# Tuning a nanobody against a heptose phosphatase

D,D-heptose 1,7-bisphosphate phosphatase, here from a Saprospiraceae bacterium, is an enzyme that removes a phosphate from a seven-carbon sugar. The site in question spans helices, strands and loops, mixing charged side chains with hydrophobic ones.

The target sequence: MKKQISIFLDRDGIINQQIENDYVKSIPEFVFRPDFLSEIQYLANSSNFIIVVTNQQGIGKKRMTQEALQKIHDYMVSETIAVGGRIDAVYHCPHLIDQNCNCRKPKTGMIEQAFKDFPKLKQDILIMIGDSPGDIEAAKSAGLISVGMIKYKNDNRFQDINPDYIIESLAQLRTEVLPAILNN

The starting binder, a 123-residue nanobody: QVQLVESGGGLVQAGGSLRLSCAASESIDDFRFIGWFRQAPGPEREFVATIVWILGKTYYRNSVKGRFTISRDNAKNTVYLQMNNMKPEDTAVYYCAAILSSSRNRGKGYDYWGQGTQVTVSS

Co-folded model of the target and the binder:
């Protein structure tokens, strides 16, 4: 049987523009990355599951409510569907770093919950895309192929960890990463 | 083979309400996604509302949020779209569409489509 690909995505810096030293707390502050909008149709058509896993410490810091985050994620998913894409599930960790929870990346609790909710994921080739070392560490700990996103060529954010792939935009998943994985 | 049959369409005055039903030939517990799309005159179908099967989460096109509600009745293998405060721009053929949880199709979008039911909102 030919293996399928399923994708785990970080949210901030992958789907939407990050806000420096702050959180996306409302729909107007949620600005899609152009490469996400242009590539999500292809990724959805090429993938069995697309699952978002996001650290959202802004809830623990009381910078936003759970309800506000839910409105942001409802908007994110509905706009993704509107451009012909798909997001199958969204998981978030609301905790402060020092609460030592099991869900905040680099821990794997959100990924493990996805396996529980979607057991068929374990039959797939699993890829995680993120823009921080914590994303790469979570991917490695969970046995996922790790894809690190950088913003510029001299970006050294992954110097102390070794992602399986490094990309500058999601287009490289289509042109480089997925072909390399599927042709092996 | 899954069949989806829509019903409940018709003519309604602006501000009125209609309830669409989508009866499935299989248990809707077997669906990954089931929801509604619509097509006004023109080539594009647009998303209206969906239920993500396992998590029970609902999603809506922004223009219908707060006016439309999608729901399911597992015992009747039926998904409903309650449409309130209807506007002339809601006029379209409404389609029920689904992806089975057992499907491993790739690059296909929704696997199954109903034949559609016409909804017309008069001004």
């Amino acid at each position: 049987m030919k293996k399928q690909i399923s994708i785990f995505l970080d949210r901030d810096g992958i789907i939407n523009q990050q806000i420096e030293n702050d959180y996306v707390k409302s729909i107007p502050e949620f600005v899609f990355r152009p490469d996400f909008l242009s590539e999500i149709q292809y990724l959805a058509n090429s993938s069995n599951f697309i699952i978002v896993v996001t650290n959202q410490q802004g809830i623990g810091k009381k910078r936003m409510t759970q309800e506000a985050l839910q409105k942001i994620h409802d908007y994110m998913v509905s706009e993704t569907i509107a451009v012909g894409g798909r997001i199958d599930a969204v998981y978030h960790c609301p905790h402060l770093i020092d609460q030592n929870c099991n869900c905040r990346k680099p821990k794997t609790g959100m990924i493990e919950q996805a396996f529980k909710d979607f057991p068929k994921l374990k039959q797939d080739i699993l890829i995680m895309i993120g823009d921080s070392p914590g994303d790469i560490e979570a991917a490695k700990s969970a046995g996922l192929i790790s894809v690190g996103m950088i913003k510029y060529k001299n970006d050294n954010r992954f110097q102390d960890i070794n992602p399986d792939y490094i990309i500058e935009s999601l287009a490289q998943l289509r042109t480089e990463v997925l072909p390399a994985i599927l042709n092996n | 083979q899954v069949q989806l049959v829509e019903s409940g369409g018709g003519l309604v005055q602006a501000g009125g309400s209609l309830r669409l039903s989508c009866a499935a030939s299989e248990s809707i517990d077997d669906f990954r996604f089931i929801g509604w799309f619509r097509q006004a005159p023109g080539p594009e179908r647009e998303f209206v509302a969906t239920i993500v099967w396992i998590l029970g989460k609902t999603y809506y096109r922004n223009s219908v949020k707060g006016r439309f509600t999608i729901s399911r009745d597992n015992a009747k293998n039926t998904v409903y779209l309650q449409m309130n405060n209807m506007k002339p721009e809601d006029t379209a053929v409404y389609y029920c569409a689904a992806i089975l949880s057992s499907s491993r199709n790739r690059g296909k979008g929704y696997d199954y489509w109903g034949q559609g039911t016409q909804v017309t909102v008069s001004s």

Numbering runs sequentially along each chain and follows no antibody scheme. At the start, the nanobody's CDR1 loop sits near target Asn48 and Arg86, CDR2 stretches from target Asp74 to Phe118, and CDR3 reaches target Gln4 and Asn45.

Each variant makes swaps in the current lead, the best nanobody so far, and is compared with it. All structures and effects on binding are computed rather than measured.

## 1. Y59R

Is predicted binding better after Y59R? No, it's worse. Tyr59 in CDR2 rests against target Asp74 and Val77, and with arginine the complex can't be modelled confidently. A positive charge might seem a match for the aspartate, but it apparently can't replace a flat ring against this helix.

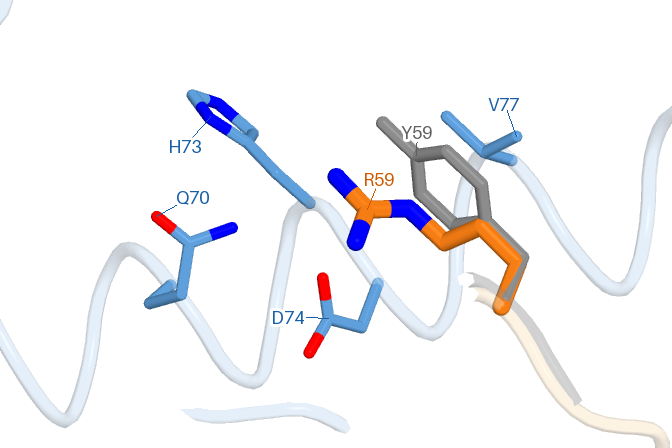
Y59R laid onto the earlier pose, with the old side chain gray, the new one orange, and target Gln70, His73, Asp74 and Val77 blue. Each close-up shows one of several predicted models, with close polar atoms joined by dashes; a bond that most other predictions lack is treated as absent in the text.

## 2. L55F, G56D and K57T

Together, L55F, G56D and K57T would impair recognition of the target. True? True, according to the prediction. In the lead, Leu55 lies against target Asp117, Gly56 has no steady partner, and Lys57 grazes target Gln70. The variant has no reliable placement, so the contacts can't tell us which swap is responsible.

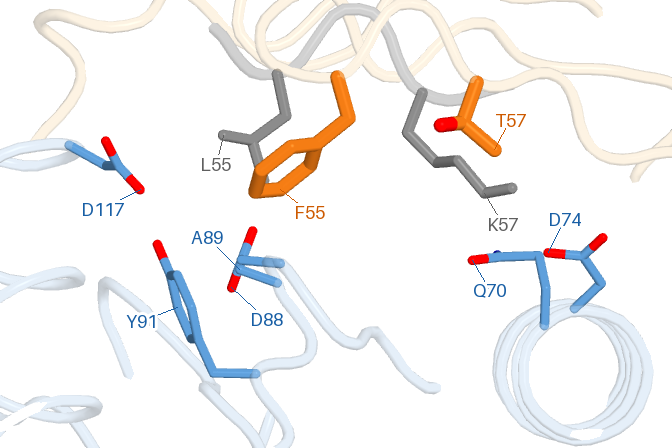
L55F and K57T, with target residues including Gln70, Asp74 and Asp117.

## 3. L55F, R104D and R106P

Do L55F, R104D and R106P raise, lower or preserve predicted binding? They raise it, and this variant becomes the current lead.

In CDR3, Arg106 only brushes target Asn45, whereas Pro106 nestles against target Gln4 and Asn48. The other swaps give up contact. Phe55 only skims target Asp117, and Asp104 loses the arginine's hydrogen bond to target Gln123 and most of its packing on Gln4. Proline may help by packing and by stiffening the loop, but the credit belongs to the set.

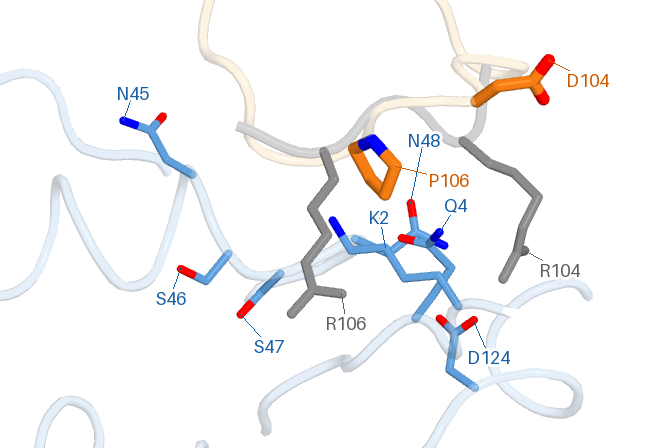
R106P and R104D, with target residues including Gln4, Asn45 and Asn48.

## 4. V52N

Is modelled binding better after V52N? Better, yes, and the swap is carried forward. Val52 in CDR2 hardly reaches target Asp88, while Asn52 hydrogen-bonds to its backbone. The binder's Phe55 also gains packing against target Ala89. A small amide seems to suit this spot because it can satisfy a backbone group that valine cannot.

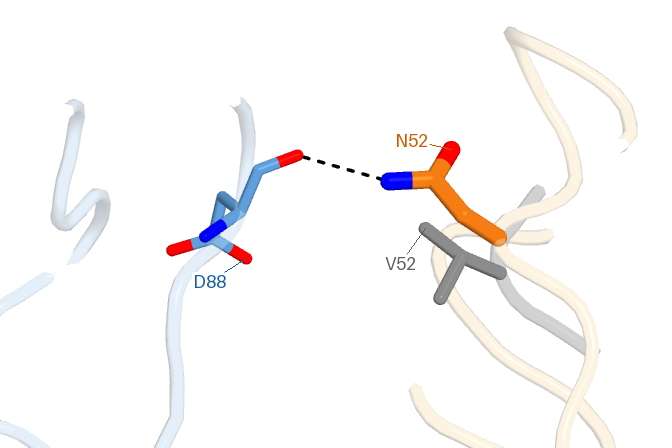
V52N beside target Asp88.

## 5. I99E

Would I99E impair recognition? Yes, it is predicted to. Ile99 in CDR3 makes only glancing contact with target Arg86, and Glu99 forms a salt bridge with it, so the contacts don't explain the loss. One possibility is that stripping water from the carboxylate costs more than the pairing returns.

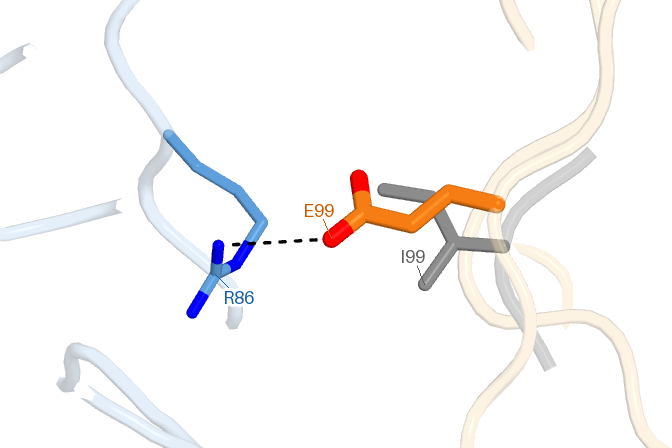
I99E beside target Arg86.

## 6. N52R, S102Q and K108L

What do N52R, S102Q and K108L do to predicted binding? They lower it sharply, leaving no convincing pose. In the lead, Ser102 and Lys108 only graze target Lys120 and Asn45, respectively, while Asn52 bonds to the backbone of target Asp88. The bulky arginine is a plausible culprit, though it isn't tested alone.

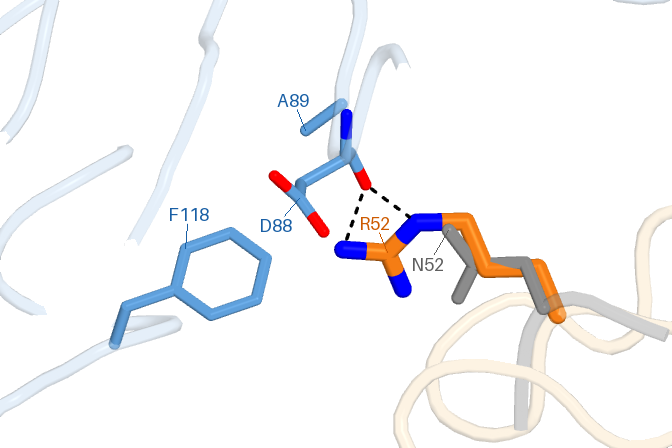
N52R near target Asp88, Ala89 and Phe118.

## 7. R32Y, K57R and P106R

Is computed binding better after R32Y, K57R and P106R? No, it's far worse. In the current lead, Arg32 hydrogen-bonds to target Asn48, leans on Phe49 and forms a salt bridge with Asp88. The binder's Lys57 pairs with target Asp74, and its Pro106 sits against target Gln4 and Asn48. With all of them changed, no dependable complex emerges, and the blame can't be divided.

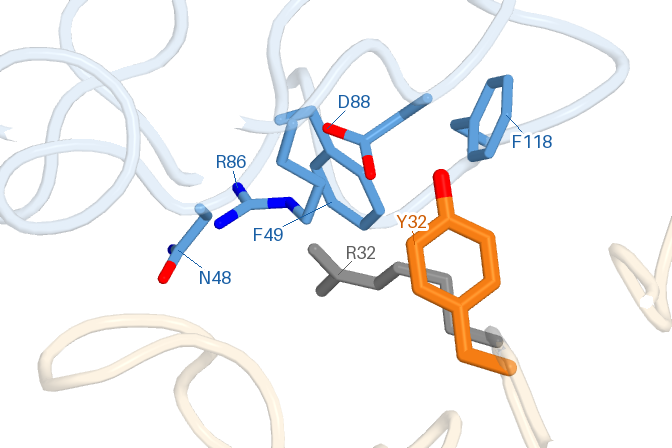
R32Y among target Asn48, Phe49, Arg86, Asp88 and Phe118.

## 8. Y59S

Y59S would impair recognition. True? True, and severely so in the prediction. The lead's Tyr59 covers target Asp74, Val77 and Ile81. Serine keeps a hydroxyl but drops the ring, and the nanobody can no longer be placed with confidence. It is probably too short to span that helical surface.

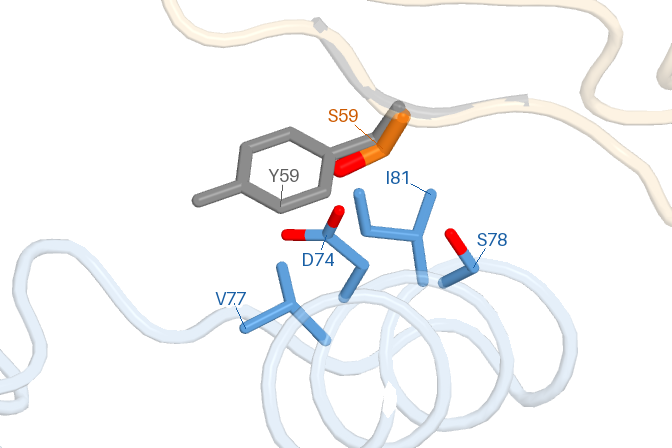
Y59S laid onto the earlier pose, with target Asp74, Val77, Ser78 and Ile81.

## 9. N52V, K57T and D104R

Do N52V, K57T and D104R raise, lower or preserve modelled binding? They lower it. Val52 gives up the hydrogen bond to target Asp88, Thr57 loses the salt bridge to target Asp74, and the binder's Gly107 loses its backbone bond to target Asn45. Arg104 regains packing on target Gln4, which apparently doesn't make up the difference.

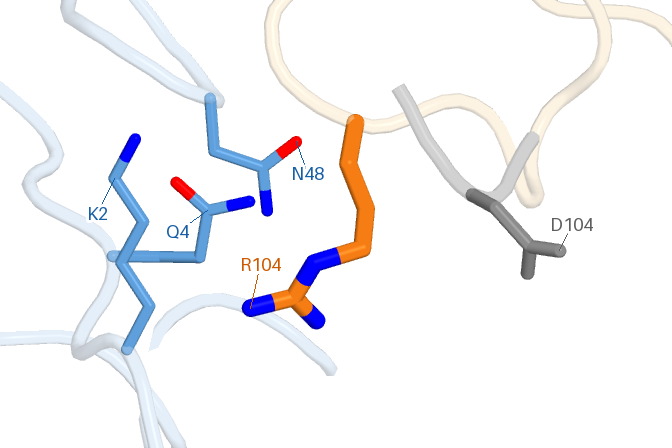
D104R, with the old binder laid onto the new pose, near target Lys2, Gln4 and Asn48.

## 10. R32L, N52K and Y59L

Does predicted binding improve with R32L, N52K and Y59L? No, it falls a long way, and no trustworthy pose remains. The swaps replace Arg32 and Asn52, which both engage target Asp88, along with the ring that covers target Val77 and Ile81. Any of these losses could contribute.

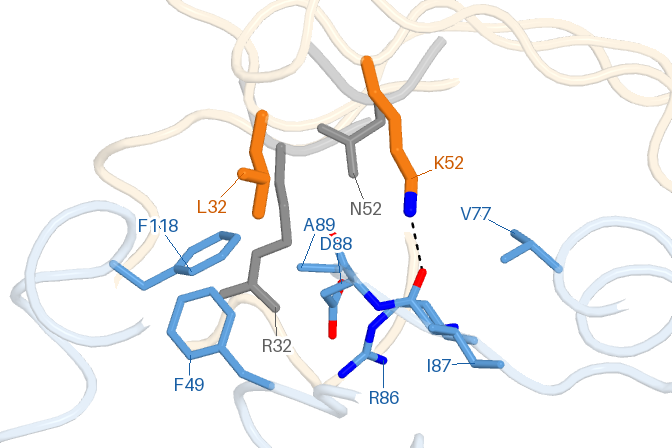
R32L and N52K, with target residues including Phe49, Arg86 and Asp88.

## 11. K57T

Would K57T alone impair recognition? No, predicted recognition stays about steady, and the lead keeps Lys57. Threonine loses the salt bridge to target Asp74 and finds no lasting contact in its place. That bridge seems dispensable, which suggests that the decline in variant 9 involves its other swaps.

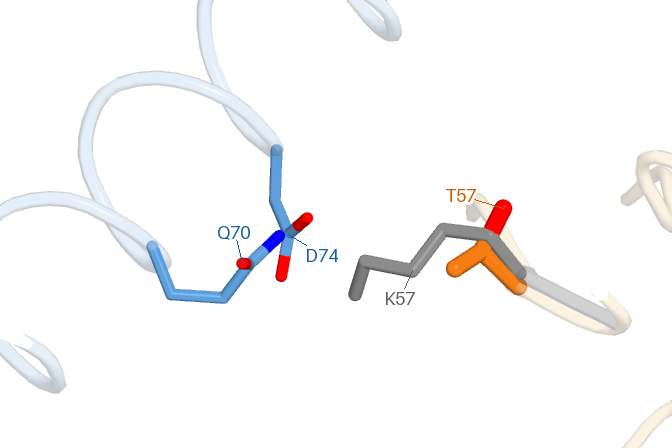
K57T near target Gln70 and Asp74.

## 12. N52H, K57R and Y59W

Which way do N52H, K57R and Y59W move computed binding? Steeply down. Arginine keeps the charge facing target Asp74 and tryptophan keeps an aromatic ring for target Val77 and Ile81, yet the complex has no reliable arrangement. Both are larger than what they replace, as is the histidine facing target Asp88, so crowding is a possible cause.

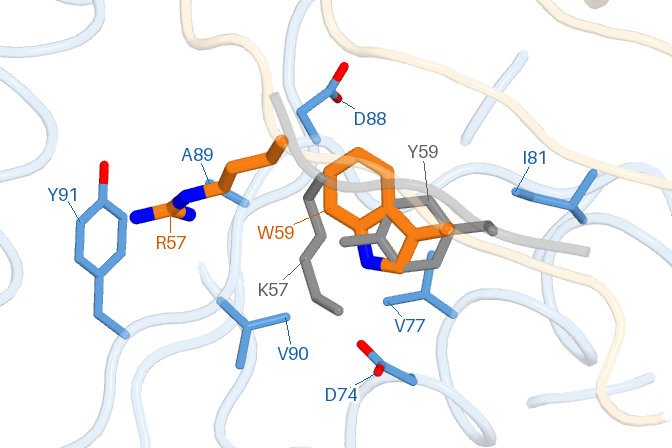
Y59W and K57R, with target residues including Asp74, Val77, Ile81 and Tyr91.

## 13. G107D

Is predicted binding better after G107D? Not better, but about the same, so Gly107 stays. The glycine's backbone hydrogen-bonds to that of target Asn45, while Asp107 only brushes the residue. This bond appears to add little.

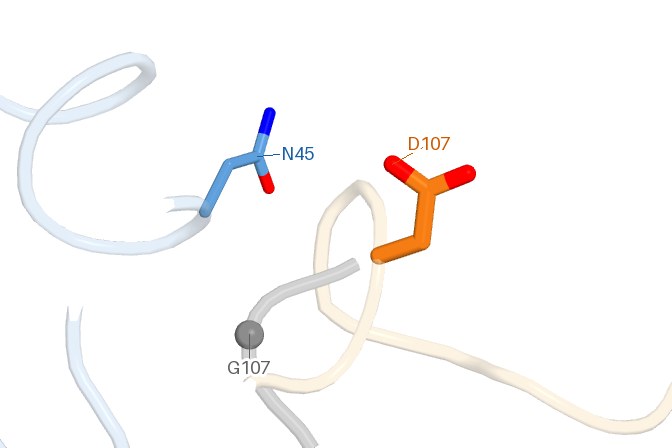
G107D, with the old binder laid onto the new pose, beside target Asn45.

## 14. R32M

R32M would impair recognition. True? True, and the predicted loss is large, with no credible pose. Methionine is long and flexible, but it can't reproduce arginine's hydrogen bonding to target Asn48 or its salt bridge to target Asp88. The charged tip of Arg32 therefore seems important, despite the like charge of target Arg86 nearby.

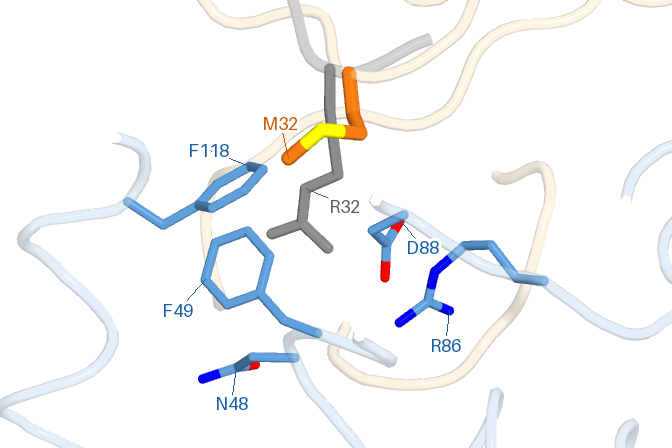
R32M among target Asn48, Phe49, Arg86, Asp88 and Phe118.

## 15. Y59R on the current lead

Does Y59R raise, lower or preserve predicted binding in this newer background? It lowers it greatly. As in variant 1, the nanobody has no well-defined placement. The swaps adopted since then don't appear to relieve its reliance on tyrosine against target Asp74, Val77 and Ile81.

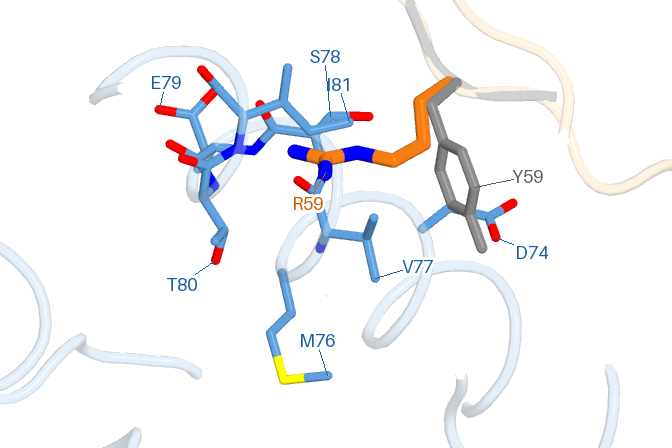
Y59R laid onto the earlier pose, with target residues including Asp74, Val77, Ser78 and Ile81.

## 16. I54L, S101R and G107A

Is modelled binding better after I54L, S101R and G107A? No, it's worse. Leu54 rests on target Phe118 as isoleucine does, and Arg101 trades a faint contact with target Lys120 for one with Phe49. Ala107 loses the backbone bond to target Asn45, but variant 13 tolerates that loss. The contacts offer no clear explanation.

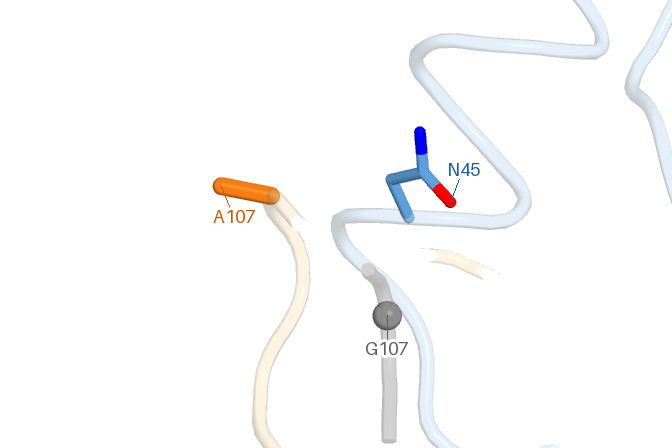
G107A, with the old binder laid onto the new pose, beside target Asn45.

## 17. I54K

Would I54K impair recognition? No, predicted recognition improves greatly, making this the current lead.

Ile54 offers only packing against target Phe118. Lys54 keeps that, adds packing against target Asp117 and hydrogen-bonds to its backbone. Lysine probably fits because its hydrocarbon stem can lie along a ring while its amine reaches a carbonyl.

Other contacts shift too. The binder's Lys108 gains a hydrogen bond to target Gln4 and packing on Asn45 and Ser46. Its Arg32 loses a hydrogen bond to target Asn48 while keeping the backbone one, and its Gly107 loses the bond to target Asn45.

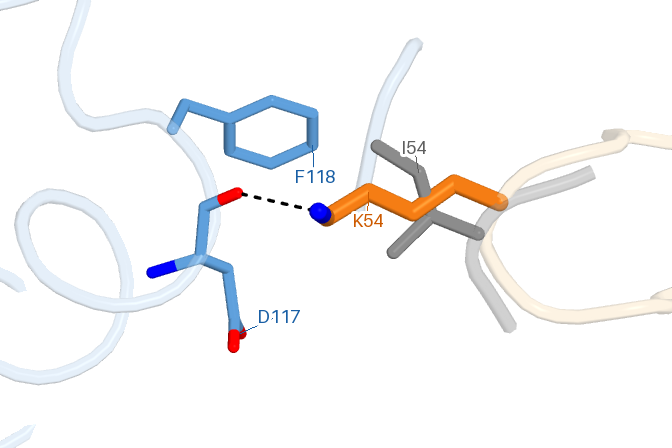
I54K beside target Asp117 and Phe118.

## 18. Y59V

Does Y59V raise, lower or preserve computed binding? It lowers it sharply, and the pose becomes uncertain. Valine is hydrophobic but likely too small to cover target Asp74, Val77 and Ile81. Taken with serine and arginine, this points to a need for tyrosine's particular shape.

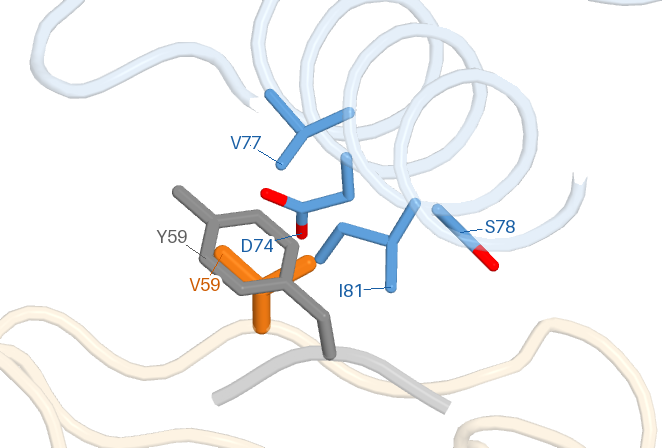
Y59V near target Asp74, Val77, Ser78 and Ile81.

## What this target wants from a binder

The best design is variant 17, which carries V52N, I54K, L55F, R104D and R106P. It is predicted to bind far better than the start, with a confidently modelled interface.

Its sequence: QVQLVESGGGLVQAGGSLRLSCAASESIDDFRFIGWFRQAPGPEREFVATINWKFGKTYYRNSVKGRFTISRDNAKNTVYLQMNNMKPEDTAVYYCAAILSSSDNPGKGYDYWGQGTQVTVSS

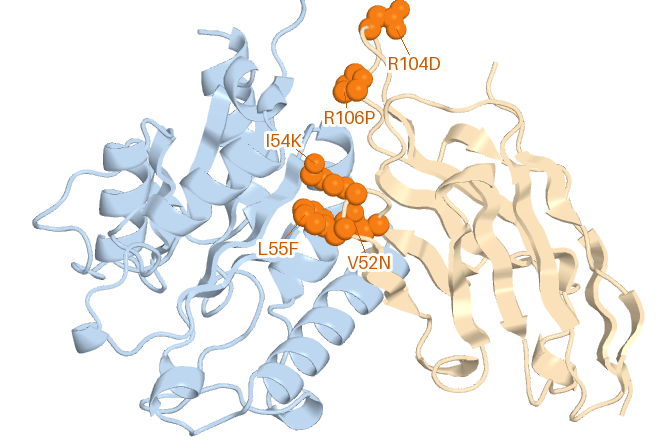
The final complex, with the target pale blue, the binder pale orange, and side chains that differ from the start as orange spheres.

The predictions favor keeping the binder's Arg32, whose charged tip engages target Asn48 and Asp88, and its Tyr59, whose ring covers target Asp74, Val77 and Ile81. They also favor CDR2 side chains that reach the target's backbone: a compact asparagine at 52 for target Asp88, and a long lysine at 54 for target Asp117. The binder's Phe55, Asp104 and Pro106 are supported only as a group, while its positions 57 and 107 each tolerate a swap that removes a polar contact.

The same predictions argue against replacing the binder's Arg32 or Tyr59, and against glutamate at 99. Larger residues at 52 also fare poorly, though they appear only alongside other swaps. Finally, they give no reason to chase salt bridges for their own sake: on this surface, the single swaps that help are those that add a hydrogen bond to the target's backbone.